Scientist: The target is a DUF5348 domain-containing protein from Oscillibacter, possibly one domain of it: MREGILIPDMQSGRADIHFSSDDCYGGLHCGTTMDIWLNEQWVPTRIEMDSRGWFLVGVQIETLWGQRVRIRW

The starting nanobody is: QVQLQESGGGLVQAGGSLRLSCAASGSISNFYAAGWYRQAPGKEREFVAAIILDVMEKYADSVKGRFTISRDNAKNTVYLQMNSLKPEDTAVYYCAVMRDRNLAPNYWGQGTQVTVSS

Folding the sequences together gives this model.
């Protein structure tokens, strides 16, 4: 599992995870699973897209981009 | 609401430099990404550069090494320093900001013309 920050990649038009420097996951797809850091614990979730944009399934968060996540890389 | 105002465009000789500014009004301190797009006549708007969450910068391949994006949070302003300009850089340059969970910018400036003569 590798930790990073959820980002909106303006260049590619894709959701992505920034790990460090220029190192990113390389573009997320609908259904990609990950953990989000909430209340001092890792919570399993999945990223999806609907008519209002991208979201994490089953998680109550105010903001999507900038969230601390980890993913099987 | 957010309003974006570009400035700094103009006519310049090939090899010259320009610095574009994008001043934002309203509460823009929490945008997720800010950047620049450009559109030449008869072409689709294309990505130029972006600052994403203050963690990385992205550049189109055609401008890497020549253009630099930067941000001044105190002035609520985003800059595009354009060096070694070429005639193919001639376009209307648009500032754009992303503030929601979509992957398209939410707010756009009116654009500023950059013309590079040979």
């Amino acid at each position: 599992m590798r930790e990073g920050i959820l980002i909106p990649d303006m260049q590619s038009g894709r959701a992505d995870i920034h790990f460090s420097s220029d190192d990113c996951y390389g573009g997320l797809h609908c259904g990609t699973t990950m953990d989000i850091w909430l209340n001092e614990q890792w919570v399993p979730t999945r990223i999806e897209m609907d008519s209002r944009g991208w979201f994490l399934v089953g998680v109550q968060i105010e903001t999507l981009w900038g969230q601390r996540v980890r993913i099987r890389w | 609401q957010v309003q974006l105002q570009e400035s700094g465009g103009g006519l310049v000789q090939a090899g010259g430099s320009l610095r574009l500014s994008c001043a934002a009004s309203g509460s823009i301190s929490n945008f997720y990404a800010a950047g620049w797009y450009r559109q030449a006549p008869g072409k689709e708007r294309e990505f130029v550069a972006a600052i994403i969450l203050d963690v990385m910068e992205k550049y189109a391949d055609s401008v890497k090494g020549r253009f630099t994006i930067s941000r001044d949070n105190a002035k609520n302003t985003v800059y595009l320093q354009m060096n070694s300009l070429k005639p193919e850089d001639t376009a209307v340059y648009y500032c754009a900001v992303m503030r929601d969970r979509n992957l398209a910018p939410n707010y756009w400036g009116q654009g500023t013309q950059v013309t590079v003569s040979s």

How does it sit?

Colleague: All structures and outcomes here are computational predictions, not measurements. Numbering runs sequentially along each chain, not by an antibody scheme. Binder A33, Y37, F47 and A50 surround target M10, while binder I52 lies against target I7, P8 and D9. In CDR3, R101 pairs backbones with target W54, and L103 nestles among target residues including P8, W54 and W65.

Scientist: What does Y32->A + M56->I do?

Colleague: It is predicted to bind more tightly and becomes the current lead. In CDR1, alanine gives up target T63 but keeps W65. In CDR2, residue 56 switches from target C24 to H18, whose ring may suit a compact hydrophobic neighbour. Neither substitution can be credited alone.

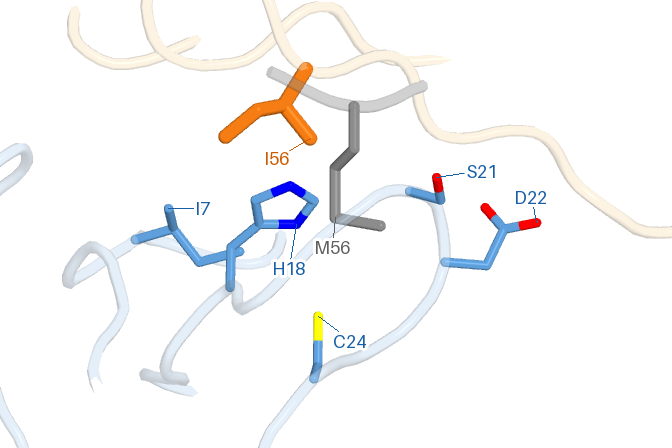
M56->I near target H18 and C24, with the old side chain gray, the new one orange and target residues blue. These views use one predicted model apiece and draw its polar contacts as dashes; the description keeps to bonds found in a majority of the models.

Scientist: And R99->F + P105->D in CDR3?

Colleague: Predicted affinity is lower, so the lead stays. The old residues graze target W65 and M10, respectively, and neither replacement finds a steady partner. Binder F47 also loses target M10, and binder K58 its salt bridge to target D9. Removing proline may loosen the loop.

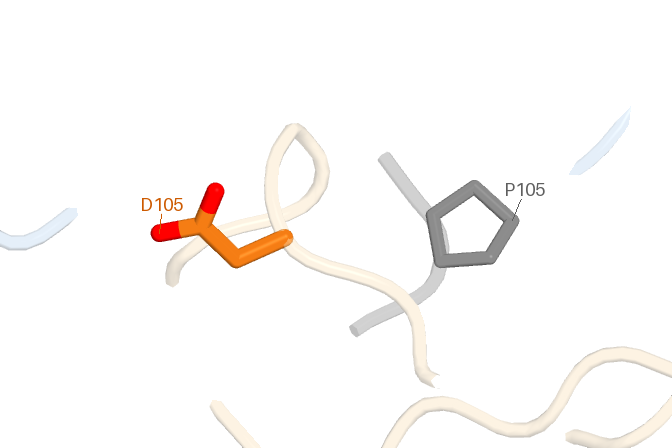
P105->D, with the old binder overlaid on the new pose and no target residue close enough to draw.

Scientist: What about R101->G + L103->S in that loop?

Colleague: The modelled interface improves, and both are carried forward. Glycine keeps the backbone hydrogen bond to target W54, shedding a salt bridge to target D50 but also a like-charge encounter with target R52. Serine packs less widely than leucine, yet hydrogen-bonds to target W54 and the G13 backbone. That site may suit a small polar group.

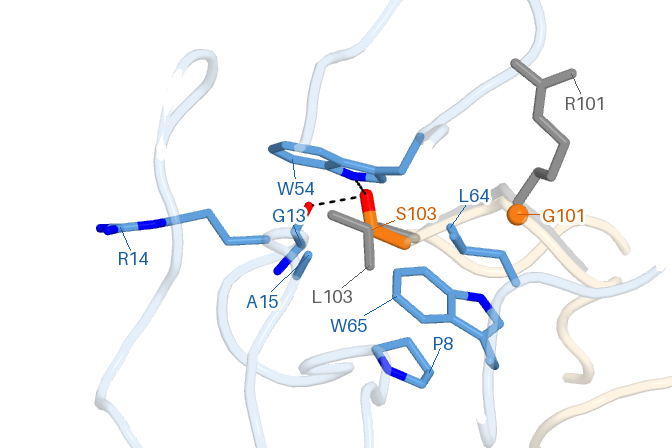
R101->G + L103->S beside target G13, R14, W54 and W65.

Scientist: How does L53->Q fare in CDR2?

Colleague: It is disfavored by the calculation and dropped. Glutamine still touches target W65 and G66 and adds a hydrogen bond to the W65 backbone, while binder A33 loses target M10. Perhaps the bond does not repay the cost of taking an amide out of water.

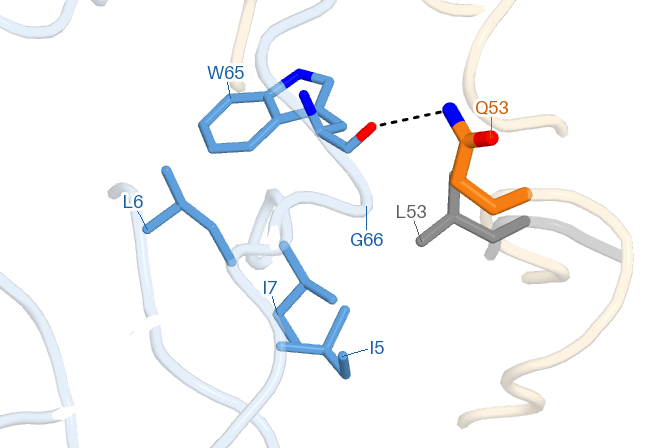
L53->Q beside target W65 and G66.

Scientist: Suppose the step is I52->W + D100->P?

Colleague: Predicted affinity is far lower, and neither is kept. In the lead, CDR2's I52 rests on target I7 and P8, and CDR3's D100 hydrogen-bonds to the target backbone at L64 and W65. The variant cannot be placed reliably, so its contacts are unknown. Tryptophan may crowd the site, and proline's side chain cannot hydrogen-bond.

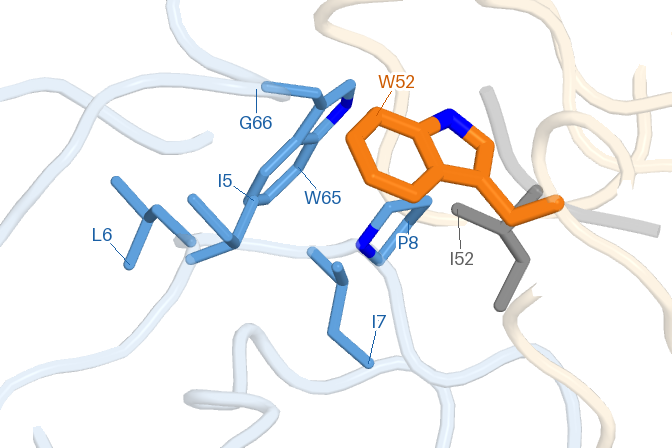
I52->W with target I7, P8 and W65.

Scientist: What comes of I56->P + S103->R?

Colleague: The modelled interface deteriorates sharply, so the lead stands. The binder shifts, and proline only brushes target H18. Arginine abandons serine's bonds to target G13 and W54 for a salt bridge to target D50, close to the positive R52. It may be too long for serine's site, though proline could also distort CDR2.

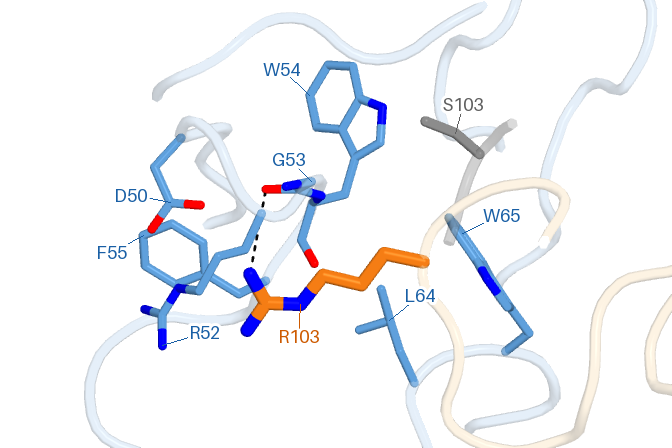
S103->R near target D50, R52 and F55, with the old binder overlaid on the new pose.

Scientist: And M98->V in CDR3?

Colleague: This is favored by the calculation and joins the current lead. Valine touches target P8 and M10, as methionine does. Around it, binder A32, Y37 and K58 gain contacts with target P8, M10 and D9, respectively, although binder D100 loses target T63 and L64. The shorter side chain may let its neighbours settle closer.

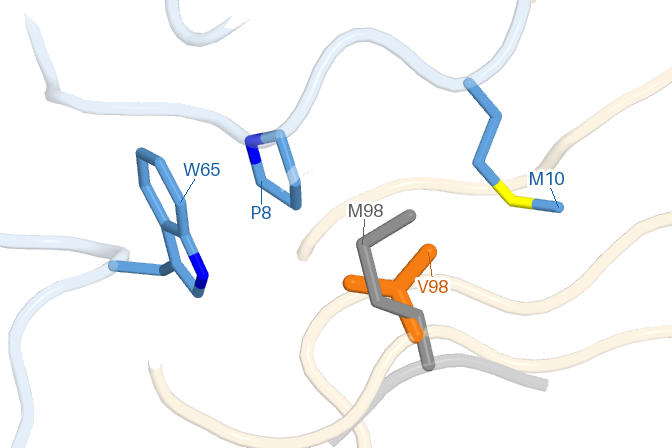
M98->V beside target P8, M10 and W65.

Scientist: What does G35->L do in CDR1?

Colleague: Predicted affinity is about the same, so glycine stays. Leucine turns a glancing contact with target M10 into real packing, but binder Y37 loses both its packing there and its hydrogen bond to the M10 backbone. One contact seems simply to replace another.

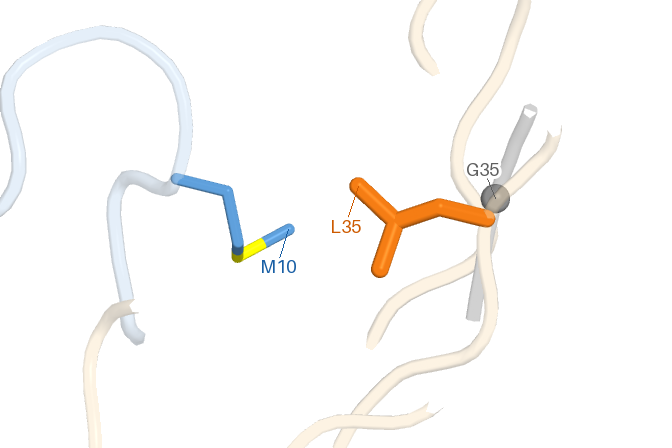
G35->L beside target M10.

Scientist: How about A33->T + G101->S?

Colleague: The pair is predicted to bind more weakly and is set aside. In CDR1, threonine keeps target M10 and adds P8. Serine retains the backbone bond to target W54 and now leans on G53 and W54, while binder A104 loses target G13. These mostly added contacts do not readily explain the result.

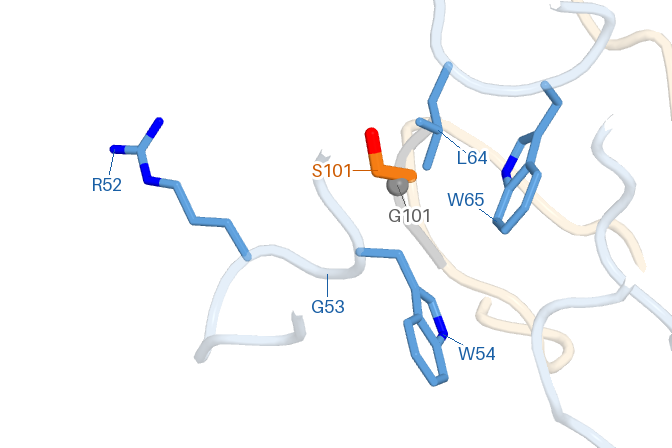
G101->S near target G53 and W54.

Scientist: And A50->W + V98->W?

Colleague: The calculation strongly disfavors it, leaving the lead unchanged. In CDR2, W50 reaches target Q11 as well as M10, while W98 keeps target M10 but loses P8. Binder Y37 loses its hold on M10. Two large rings around one methionine may be too much, though either could be responsible.

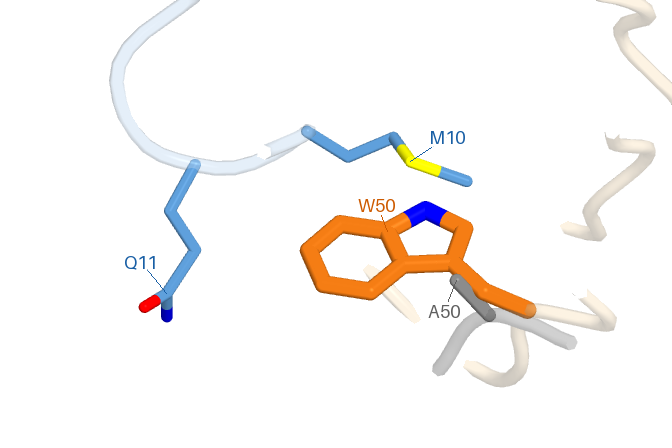
A50->W beside target M10 and Q11.

Scientist: What happens with I56->T + G101->F?

Colleague: The modelled interface is about as good, and neither is adopted. Threonine keeps the contact with target H18. Phenylalanine adds packing against target G53 and L64 while preserving the backbone bond to W54, so glycine is apparently not required there.

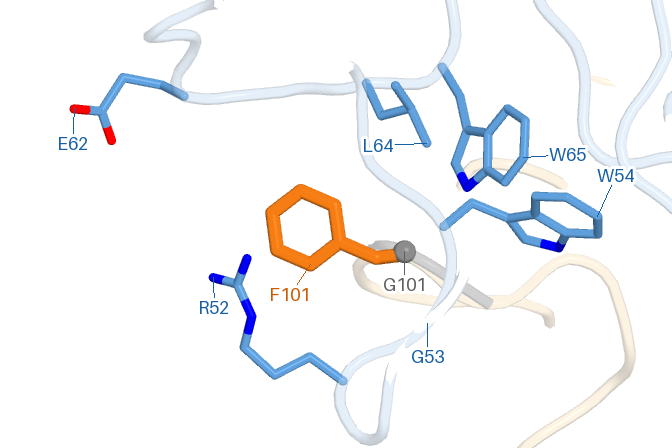
G101->F near target G53, W54 and L64.

Scientist: And I56->L + Y59->M, both in CDR2?

Colleague: Predicted affinity hardly moves, so the lead remains. Leucine meets target H18 as isoleucine does, and residue 59 only skims target Q11 either way. The H18 contact seems to accept several side chains.

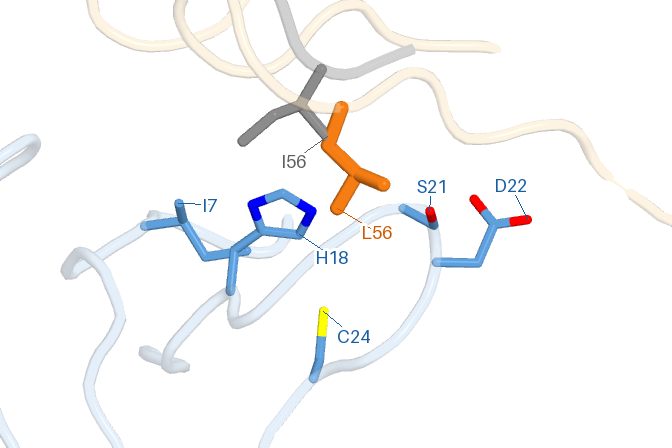
I56->L near target H18, S21 and D22.

Scientist: What about A34->L + S103->N?

Colleague: That design is predicted to bind far more weakly and is discarded. In CDR1, residue 34 scarcely reaches target M10 before or after. Asparagine keeps serine's hydrogen bonds but loses packing against target P8, A15 and W65. Fit may matter as well as bonding, or leucine may disturb the nanobody's own core.

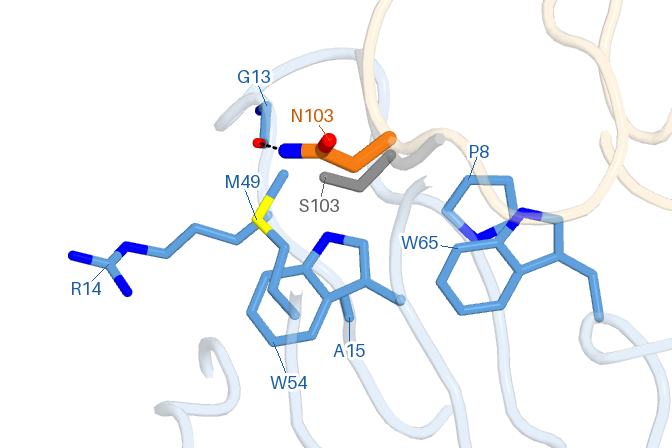
S103->N among target P8, G13, R14, W54 and W65.

Scientist: How does A50->F + A104->T fare?

Colleague: Predicted affinity is higher, making this the current lead. Residue 50 still meets target M10, and residue 104 in CDR3 still meets target G13, each with a larger side chain. Binder I52 gains M10 and binder D100 regains target T63 and L64, although some contacts go, including binder Y37's packing on M10. Aromatic rings often suit methionine, but threonine may contribute too.

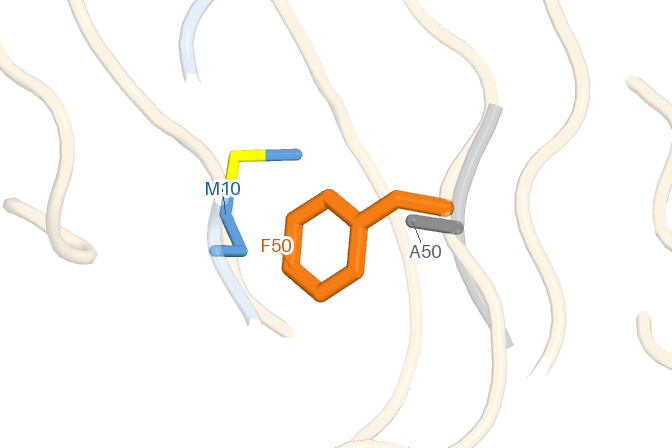
A50->F beside target M10.

Scientist: And A34->V + D100->E?

Colleague: The calculation has no clear preference, so the lead holds. Residue 34 has no stable target contact in either form. Glutamate keeps aspartate's packing on target T63 and L64 and its bond to the L64 backbone. The bond to target W65 goes, apparently at little net cost.

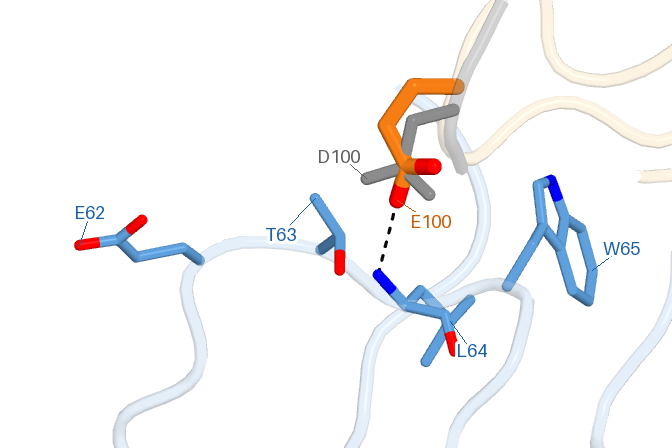
D100->E beside target T63, L64 and W65.

Scientist: What does I28->L + E57->L do?

Colleague: Predicted binding is essentially unchanged, and neither is retained. These CDR1 and CDR2 positions make no lasting contact with the target before or after, which probably explains it.

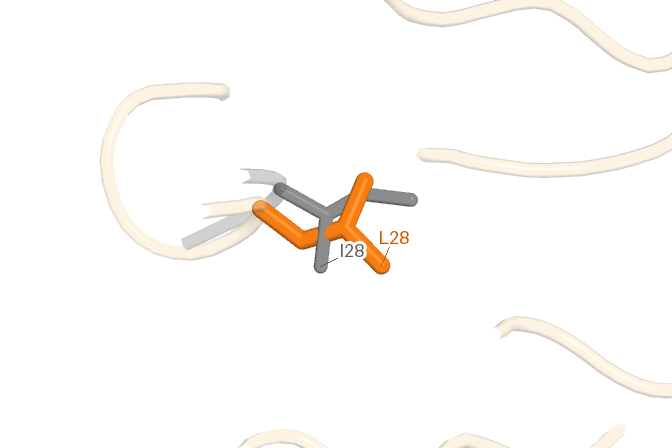
I28->L, with no target residue close enough to draw.

Scientist: And G101->R + S103->T?

Colleague: The modelled interface deteriorates greatly, and the lead is kept. Arginine restores the salt bridge to target D50 along with the like charge beside target R52. Threonine keeps the bond to the target G13 backbone but loses the one to W54, and binder D100 loses its bond to target L64. Repulsion, the extra methyl group or both could be responsible.

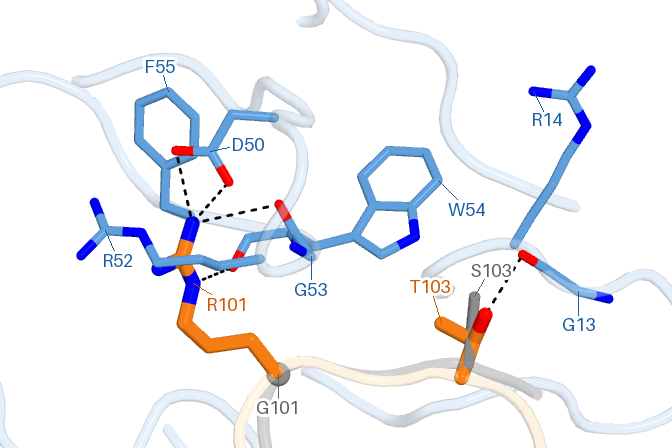
G101->R + S103->T near target G13, D50, R52 and W54.

Scientist: Which design is best overall?

Colleague: The one carrying Y32->A + A50->F + M56->I + M98->V + R101->G + L103->S + A104->T. It is predicted to bind far more tightly than the start, with a confidently modelled interface.

Its sequence is: QVQLQESGGGLVQAGGSLRLSCAASGSISNFAAAGWYRQAPGKEREFVAFIILDVIEKYADSVKGRFTISRDNAKNTVYLQMNSLKPEDTAVYYCAVVRDGNSTPNYWGQGTQVTVSS

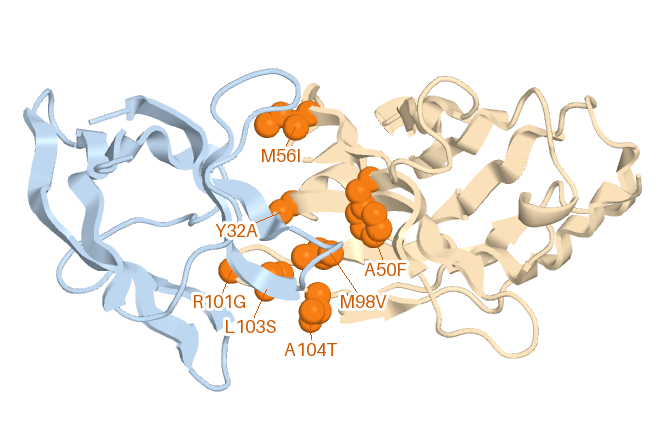
The final complex, with the target pale blue, the binder pale orange and side chains that differ from the start as orange spheres.

Scientist: So what does this target want from a binder?

Colleague: The predictions favor a hydrophobic cradle for target M10, built from binder A33, F47, F50, I52 and a compact V98, with Y37 bonding to the M10 backbone. Against target W65 and G66, they prefer leucine to glutamine at binder position 53. Position 56 appears to accept isoleucine, leucine or threonine against target H18.

In CDR3, they favor hydrogen bonds: an acidic side chain at 100 to the target L64 backbone, the backbone at 101 to target W54, and a small serine at 103 to target G13 and W54.

They disfavor designs that replace that serine with arginine, asparagine or threonine, put tryptophan at 52 or at 50 and 98, introduce proline at 56 or 100, or bring arginine near target R52. Those warnings all come from paired substitutions, so the blame on any single residue remains an inference.